# Designing a minibinder against a tetratricopeptide repeat protein

The surface our binder covers is a set of neighbouring helices on a tetratricopeptide repeat protein from Enterobacteriaceae. Its centre is hydrophobic, and its rim carries glutamines and charged side chains. Every structure and change in binding described here comes from computation, and none has been seen in an experiment.

Target sequence: CWTKGTRSVMLDTAVKDCTRAIELSEDTSGPLDSRAMVWFRLGRFEDALADLDAVLAAEPGQAASRFLRAVVLQQLRRDAEAASELKIARRITPSV

Starting binder: QSLAEQMDIMLPGFGWLYKQWDSGKYSVKELKRIAERKIKEMKNPHYVRGLKSMLKVIEADENN

In silico complex, binder last:
């Protein structure tokens, strides 16, 4: 579903495909991350945030999702929360 | 690296400046200069927007 989301003309279809994948999957973290990225491209930042919150509720240590959440939070003008998110993600993931 | 690249897929420039901040090499003042120099060098307004966005995050953290 993410592949369609990288081509902006297919964003509505990408949302539907990601939603279907979420409904069919036992592990929804991948499809939720993907749908969050599609929501972000659509400018639907609060929808993106909700999907990332769902990933992080199930997998609090998912550093990639925390990094994406920081981007979304900044776009919502919640800069201090974005900073906190990035610091948490850095502690979880030994980057390099 | 790959995580910074993922952020740059979403908002070009954001991950790049994050990596400078995360390196521990620079003060906030230095990061502001680095970001301002990069903004002058870049002609892609999406990249400039990402740099400015990350700078706001860095500044918010400084004030906390």
């Amino acid at each position: 579903c993410w592949t369609k989301g990288t081509r902006s003309v297919m964003l509505d279809t990408a949302v539907k495909d990601c939603t279907r994948a979420i409904e069919l999957s036992e592990d929804t973290s991948g499809p939720l991350d993907s749908r969050a990225m599609v929501w972000f491209r659509l400018g639907r930042f609060e929808d993106a945030l909700a999907d990332l919150d769902a990933v992080l509720a199930a997998e609090p240590g998912q550093a990639a999702s925390r990094f994406l959440r920081a981007v979304v939070l900044q776009q919502l003008r919640r800069d201090a929360e974005a900073a906190s998110e990035l610091k948490i993600a850095r502690r979880i993931t030994p980057s390099v | 690296q790959s995580l910074a690249e993922q952020m740059d897929i979403m908002l070009p420039g954001f991950g790049w400046l994050y990596k400078q901040w995360d390196s521990g090499k620079y003060s906030v003042k230095e990061l502001k200069r680095i970001a301002e120099r990069k903004i002058k060098e870049m002609k892609n307004p999406h990249y400039v927007r990402g740099l400015k966005s990350m700078l706001k995050v860095i500044e918010a953290d400084e004030n906390n």

Helix 1 of the binder lays L3, M7, M10, L11, F14, Y18 and W21 across a patch that includes target F40, F67, V71 and L86. On helix 3, binder S53 hydrogen-bonds to target Q74. Binder D22 and D61 form salt bridges with target R90 and K87, respectively. Each candidate is built from, and compared with, the baseline, meaning the best design so far.

## Candidate 1

With F14->Y/Y18->F/R49->K/K56->F, the binder is predicted to bind far more weakly than the baseline. Binder F14 originally meets target V71 and Q74, while binder Y18 covers target F67 and L86. Adding a hydroxyl to one ring and removing it from the other may disturb this fit, but the candidate cannot be placed reliably, and the helix 3 mutations could also matter.

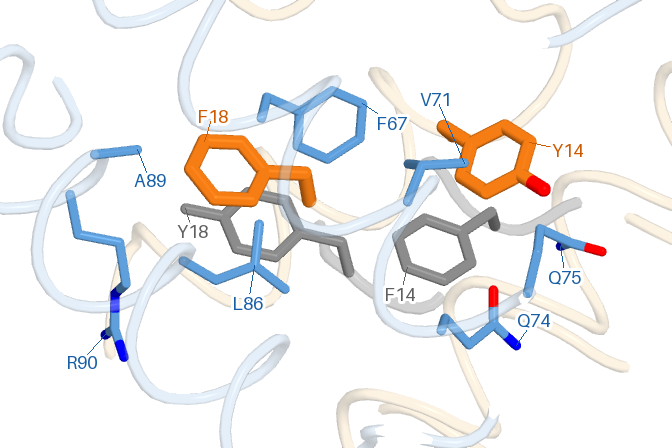
F14->Y and Y18->F near target F67, V71, Q74 and L86, with old side chains gray, new ones orange and target residues blue. Dashes in these pictures mark polar contacts in a single prediction; the text goes by what most predictions agree on, which may be fewer bonds.

## Candidate 2

The M7->N/M10->I/L11->V/F14->Y variant's predicted grip on the target is far looser than before, and no dependable complex emerges. In the baseline, binder M7 lies against target F67, V71 and L86, poor partners for a polar asparagine. Isoleucine and valine also branch near the backbone, which could strain helix 1.

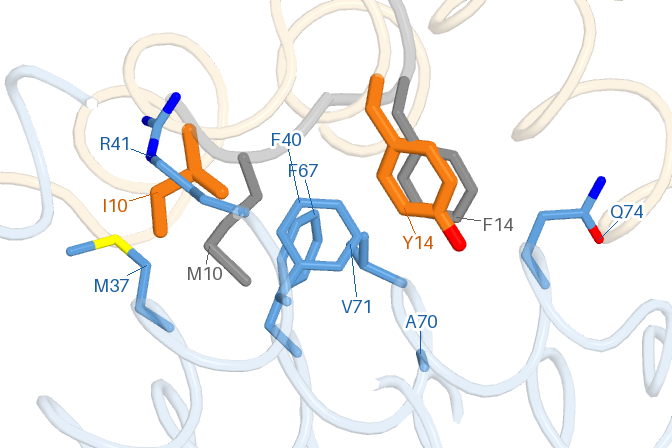
M10->I and F14->Y with target M37, F40, V71 and Q74.

## Candidate 3

We try M54->L/A60->L, and modelled binding drops sharply. Binder M54 normally touches target L86, and binder A60 sits against target D79 and A80. Leucine may be too bulky at position 60 or less adaptable than methionine at 54, though the new binding geometry is too uncertain to tell.

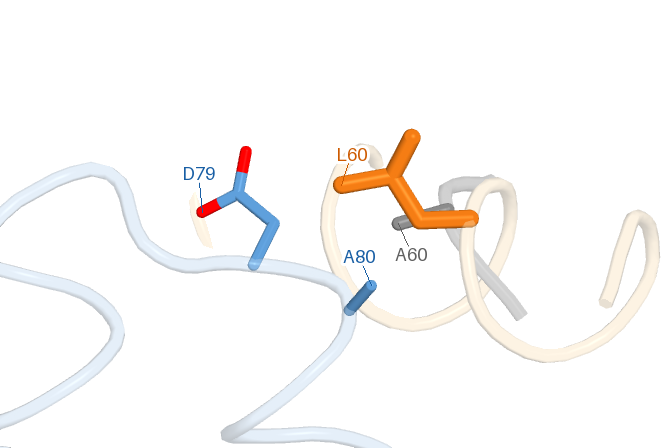
A60->L beside target D79 and A80, with the variant overlaid on the earlier pose.

## Candidate 4

The binder carrying I9->W/V57->Y/A60->I is expected to bind much more weakly than the baseline. Binder W9 reaches a patch including target W2, M37 and R41, binder Y57 adds target L86, and binder I60 trades target D79 and A80 for A83. Meanwhile, binder M7 loses target L86 and binder F14 loses target Q74. The larger side chains may gain their contacts at the expense of the central fit.

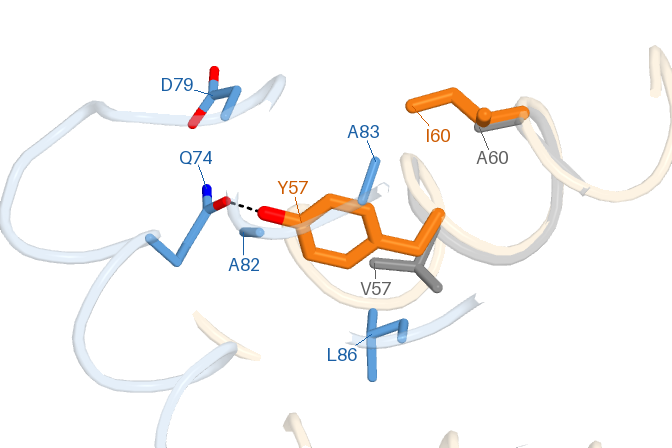
V57->Y and A60->I near target Q74, A83 and L86, with the old binder overlaid on the new pose.

## Candidate 5

For M10->F/S53->F/V57->I, the computed grip is much looser than before. Phenylalanine cannot make the hydrogen bond from binder S53 to target Q74. Extra bulk may also fit poorly where binder V57 meets target A82 and A83. Without a trustworthy structure, these remain inferences.

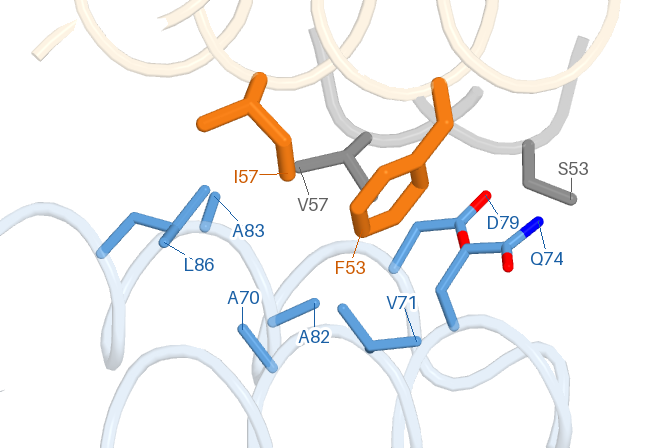
V57->I and S53->F with target V71, Q74, A82 and A83.

## Candidate 6

On trying M7->I/W21->F/M54->V/A60->V, we see predicted binding fall steeply. The binder adopts a different pose. Its residue 7 leaves target F67, V71 and L86 for M37 and A64, while binder F21 and V54 now reach target F67. Reshaping several hydrophobic side chains together seems to spoil the original fit.

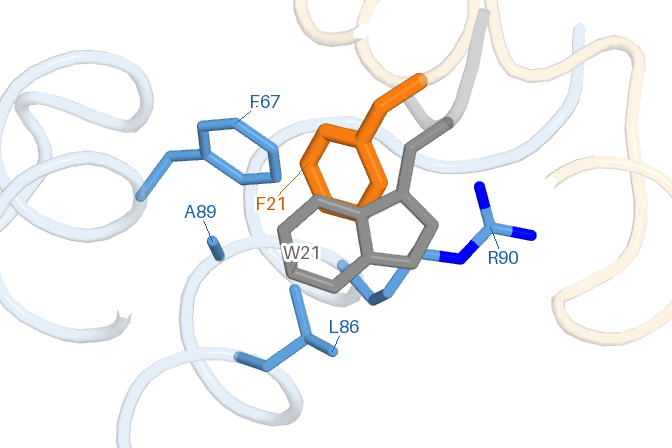
W21->F among target F67, L86, A89 and R90, with the old binder overlaid on the new pose.

## Candidate 7

With M7->Y/R49->Q/S53->E/D61->E, the binder is computed to bind far more weakly than the baseline, and its placement is unresolved. Tyrosine may crowd the hydrophobic site of binder M7. The longer glutamates could also upset the hydrogen bond to target Q74 and the salt bridge to target K87.

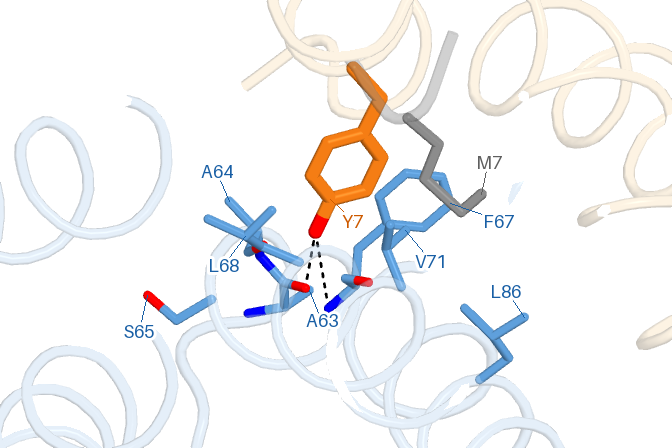
M7->Y with target F67, L68, V71 and L86.

## Candidate 8

The L3->M/L11->A/F14->E variant's modelled hold is far looser than before, with no reliable bound arrangement. In the baseline, binder L3 touches target A64, F67 and T93, and binder L11 and F14 both cover target V71. Shrinking L11 and putting a charge in place of F14 probably strips away useful hydrophobic contact.

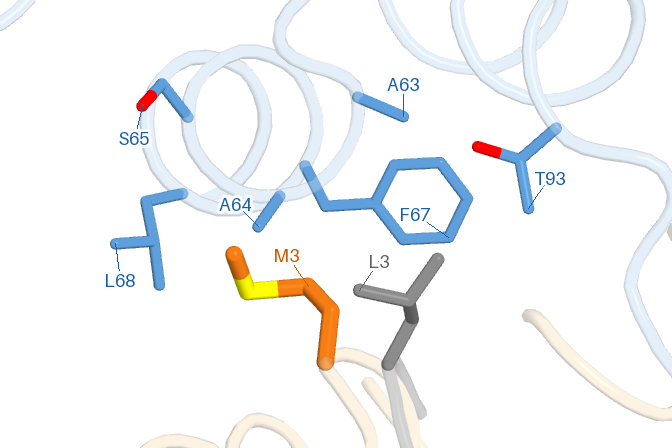
L3->M near target A64, F67 and T93, with the variant overlaid on the earlier pose.

## Candidate 9

We try Q1->W/L11->Y/R49->K, and predicted binding drops. Binder Y11 keeps target V71 and gains a hydrogen bond to target Q75, while binder positions 1 and 49 remain peripheral. However, binder M7 loses target V71 and L86, and binder L3 loses target F67. The new hydrogen bond apparently does not repay the rearranged packing.

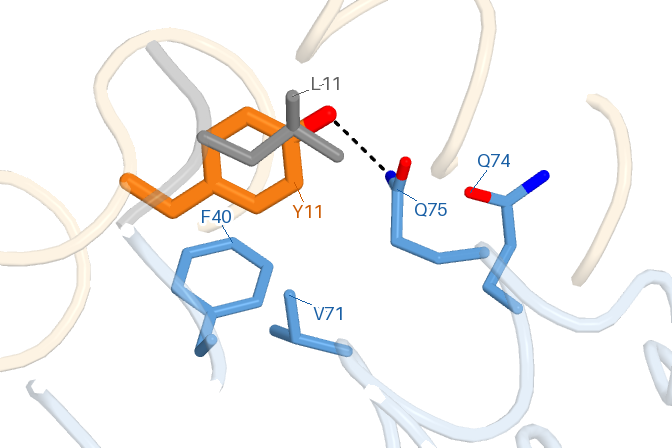
L11->Y with target F40, V71, Q74 and Q75.

## Candidate 10

The M10->F/S53->F binder is predicted to bind much more weakly than the baseline. This repeats candidate 5 without V57->I, so the two phenylalanines suffice to leave the pose undefined. Crowding where binder M10 meets target M37, F40 and L68 is one possible cause, and losing the hydrogen bond to target Q74 is another.

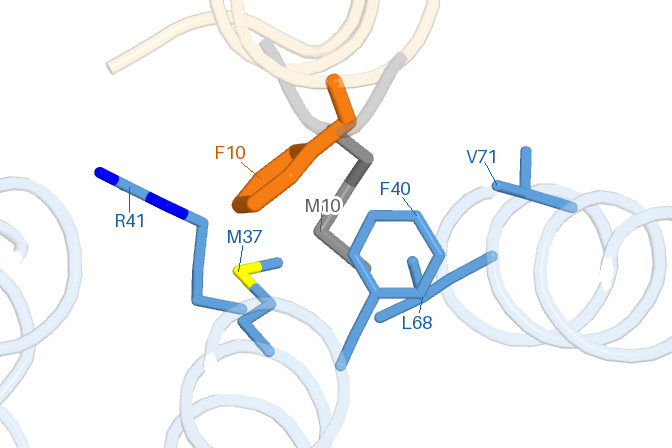
M10->F with target M37, F40, R41 and L68.

## Candidate 11

With L3->F/F14->G/Y18->T/D22->E, the expected grip is looser than before. Stripped of their rings, binder positions 14 and 18 make no lasting contact, and binder E22 touches target V96 instead of pairing with target R90. The pose shifts, and new contacts with target M37 and L68 seem not to make up for those lost at the centre.

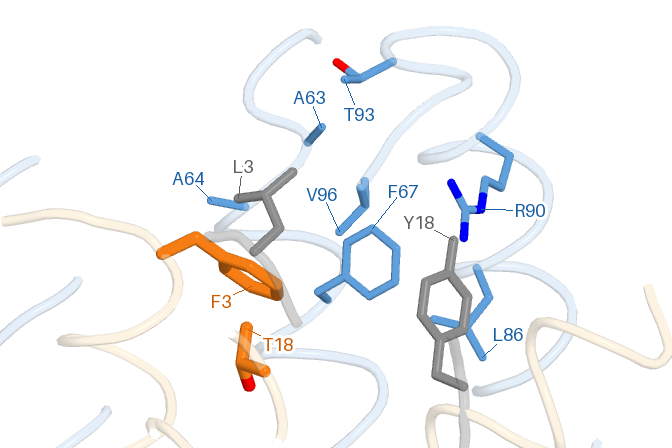
L3->F and Y18->T with target A64, F67, L86 and T93.

## Candidate 12

We try K19->L/N64->Q, and modelled binding rises, so both mutations enter the baseline. Binder position 19 stays clear of the target, and position 64 still only grazes target A80. A like-charge approach between binder K56 and target R77 disappears, which may help, although binder D22 also loses packing against target R90. The mutated residues' own contacts do not explain the gain.

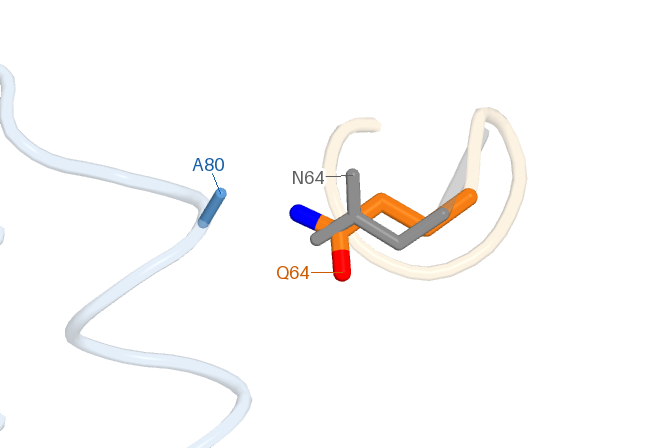
N64->Q beside target A80.

## Candidate 13

Carrying S53->F/Q64->N, the binder is computed to bind far more weakly than the baseline, and it finds no convincing pose. Binder S53 hydrogen-bonds to target Q74 and Q75 in the baseline, which phenylalanine cannot do. Since Q64->N merely restores the starting residue, replacing the small polar serine is the likelier cause.

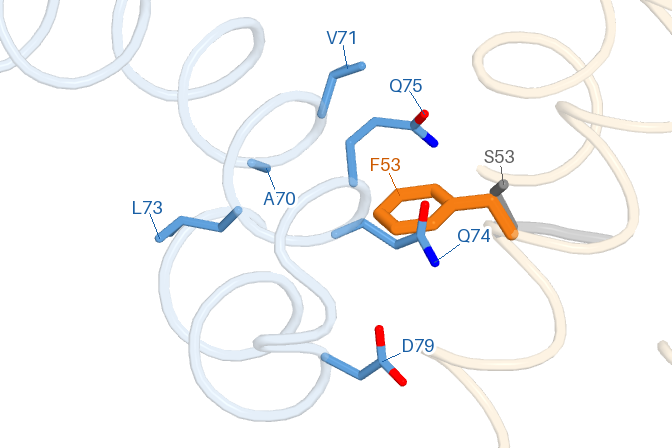
S53->F near target Q74 and Q75, with the variant overlaid on the earlier pose.

## Candidate 14

The Y18->V/S53->N/D61->Q variant's predicted grip is much looser than before. Its geometry is uncertain, but each mutation has a plausible cost. Valine offers less surface to target F67 and L86, asparagine changes the reach toward target Q74 and Q75, and neutral glutamine cannot form a salt bridge with target K87.

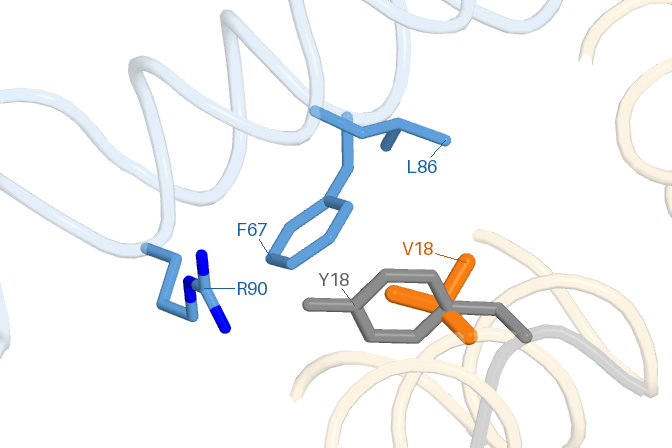
Y18->V with target F67, L86 and R90.

## Candidate 15

With A4->P/G15->T/Q64->N, computed binding rises, and this candidate becomes the baseline. Previously idle positions join the interface: binder P4 meets target L11 and R41, and binder T15 meets target F67. The pose shifts, moving binder M7 from target F67 to F40 and R41, and binder D8 gains a salt bridge with target R41. Proline is probably tolerated because it lies near the start of its helix, where no backbone NH is needed for helical hydrogen bonding. The credit belongs to the mutations as a set.

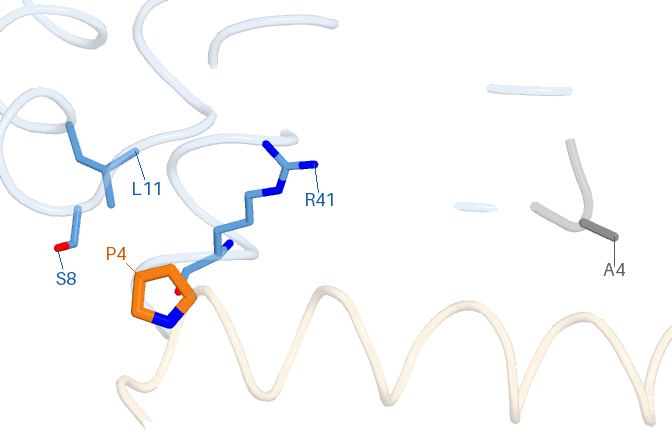
A4->P near target S8, L11 and R41, with the old binder overlaid on the new pose.

## Candidate 16

The L19->V/D22->S/K43->E/V48->I binder is predicted to bind more strongly than the baseline, and it takes over that role. Binder S22 rests against target R90 in place of the former salt bridge, binder V19 brushes target V96, and binder L3 gains target L42. Binder E43 and I48 make no persistent target contact, so any effect of theirs is presumably indirect. The contacts single out no cause.

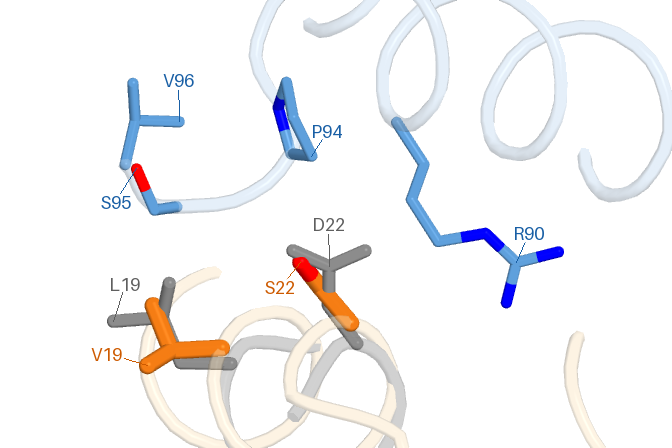
D22->S and L19->V with target R90, P94 and V96.

## Candidate 17

For Y18->R/V19->K/S22->D, the modelled grip is far looser than before, even though binder D22 restores the salt bridge with target R90. Binder R18 still lies against target F67 and L86, but a charge probably suits that hydrophobic site poorly. Binder T15 also loses target F67, and binder W21 loses target R90.

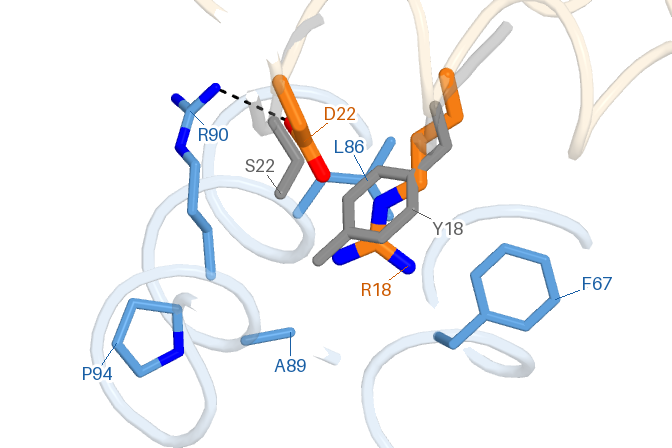
Y18->R and S22->D with target F67, L86 and R90.

## Candidate 18

We try L3->E/M7->W/S22->Q/V57->I, and predicted binding drops sharply. Binder W7 gains a backbone hydrogen bond with target R41, and binder I57 adds target L86. Against this, binder E3 leaves target L42, binder P4 loses target R41, and binder F14 loses target Q74 and L86. As in candidate 4, added bulk may displace neighbours that already fit.

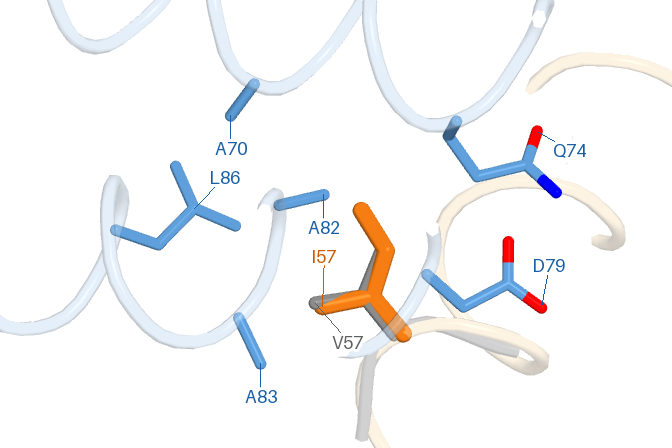
V57->I with target Q74, A82, A83 and L86.

## The resulting design

Candidate 16 is the best overall, with a confidently modelled interface and far better predicted binding than the start. It differs from the starting binder by A4->P/G15->T/K19->V/D22->S/K43->E/V48->I.

Final binder: QSLPEQMDIMLPGFTWLYVQWSSGKYSVKELKRIAERKIKEMENPHYIRGLKSMLKVIEADENN

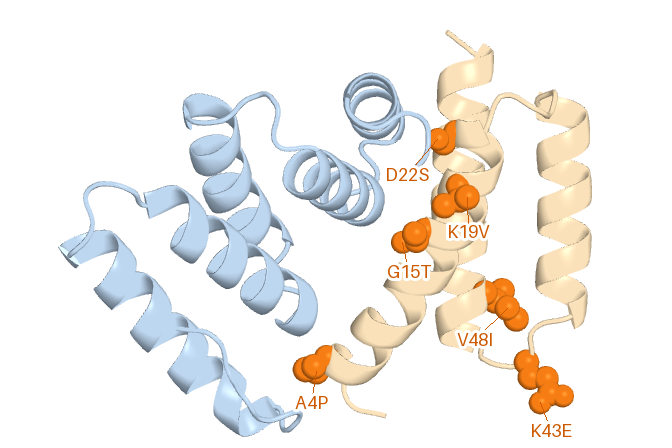
The final complex, with the target pale blue, the binder pale orange and side chains that differ from the start as orange spheres.

## What this target wants

The predictions favor a hydrophobic face on binder helix 1, with aromatic F14, Y18 and W21 joined by L11 and T15 over target F67, V71 and L86. Near the binder's N-terminus, they favor nonpolar L3, P4, M7 and M10 around target F40, R41, L42 and F45, with acidic binder D8 paired to target R41. Serine serves at binder position 22, so a salt bridge to target R90 appears dispensable.

On binder helix 3, they favor a small hydrogen-bonding S53 facing target Q74 and Q75, a flexible M54 against target L86, compact V57 and A60 along target D79, A82 and A83, and an acidic D61 opposite target K87.

They disfavor charged or small replacements for the central rings, phenylalanine at binder position 53, and extra bulk at binder positions 7, 10, 57 and 60. Because the mutations come in groups, these preferences are inferred from combinations. In those combinations, new contacts often accompany weaker predicted binding, so each gain should be weighed against the packing it displaces.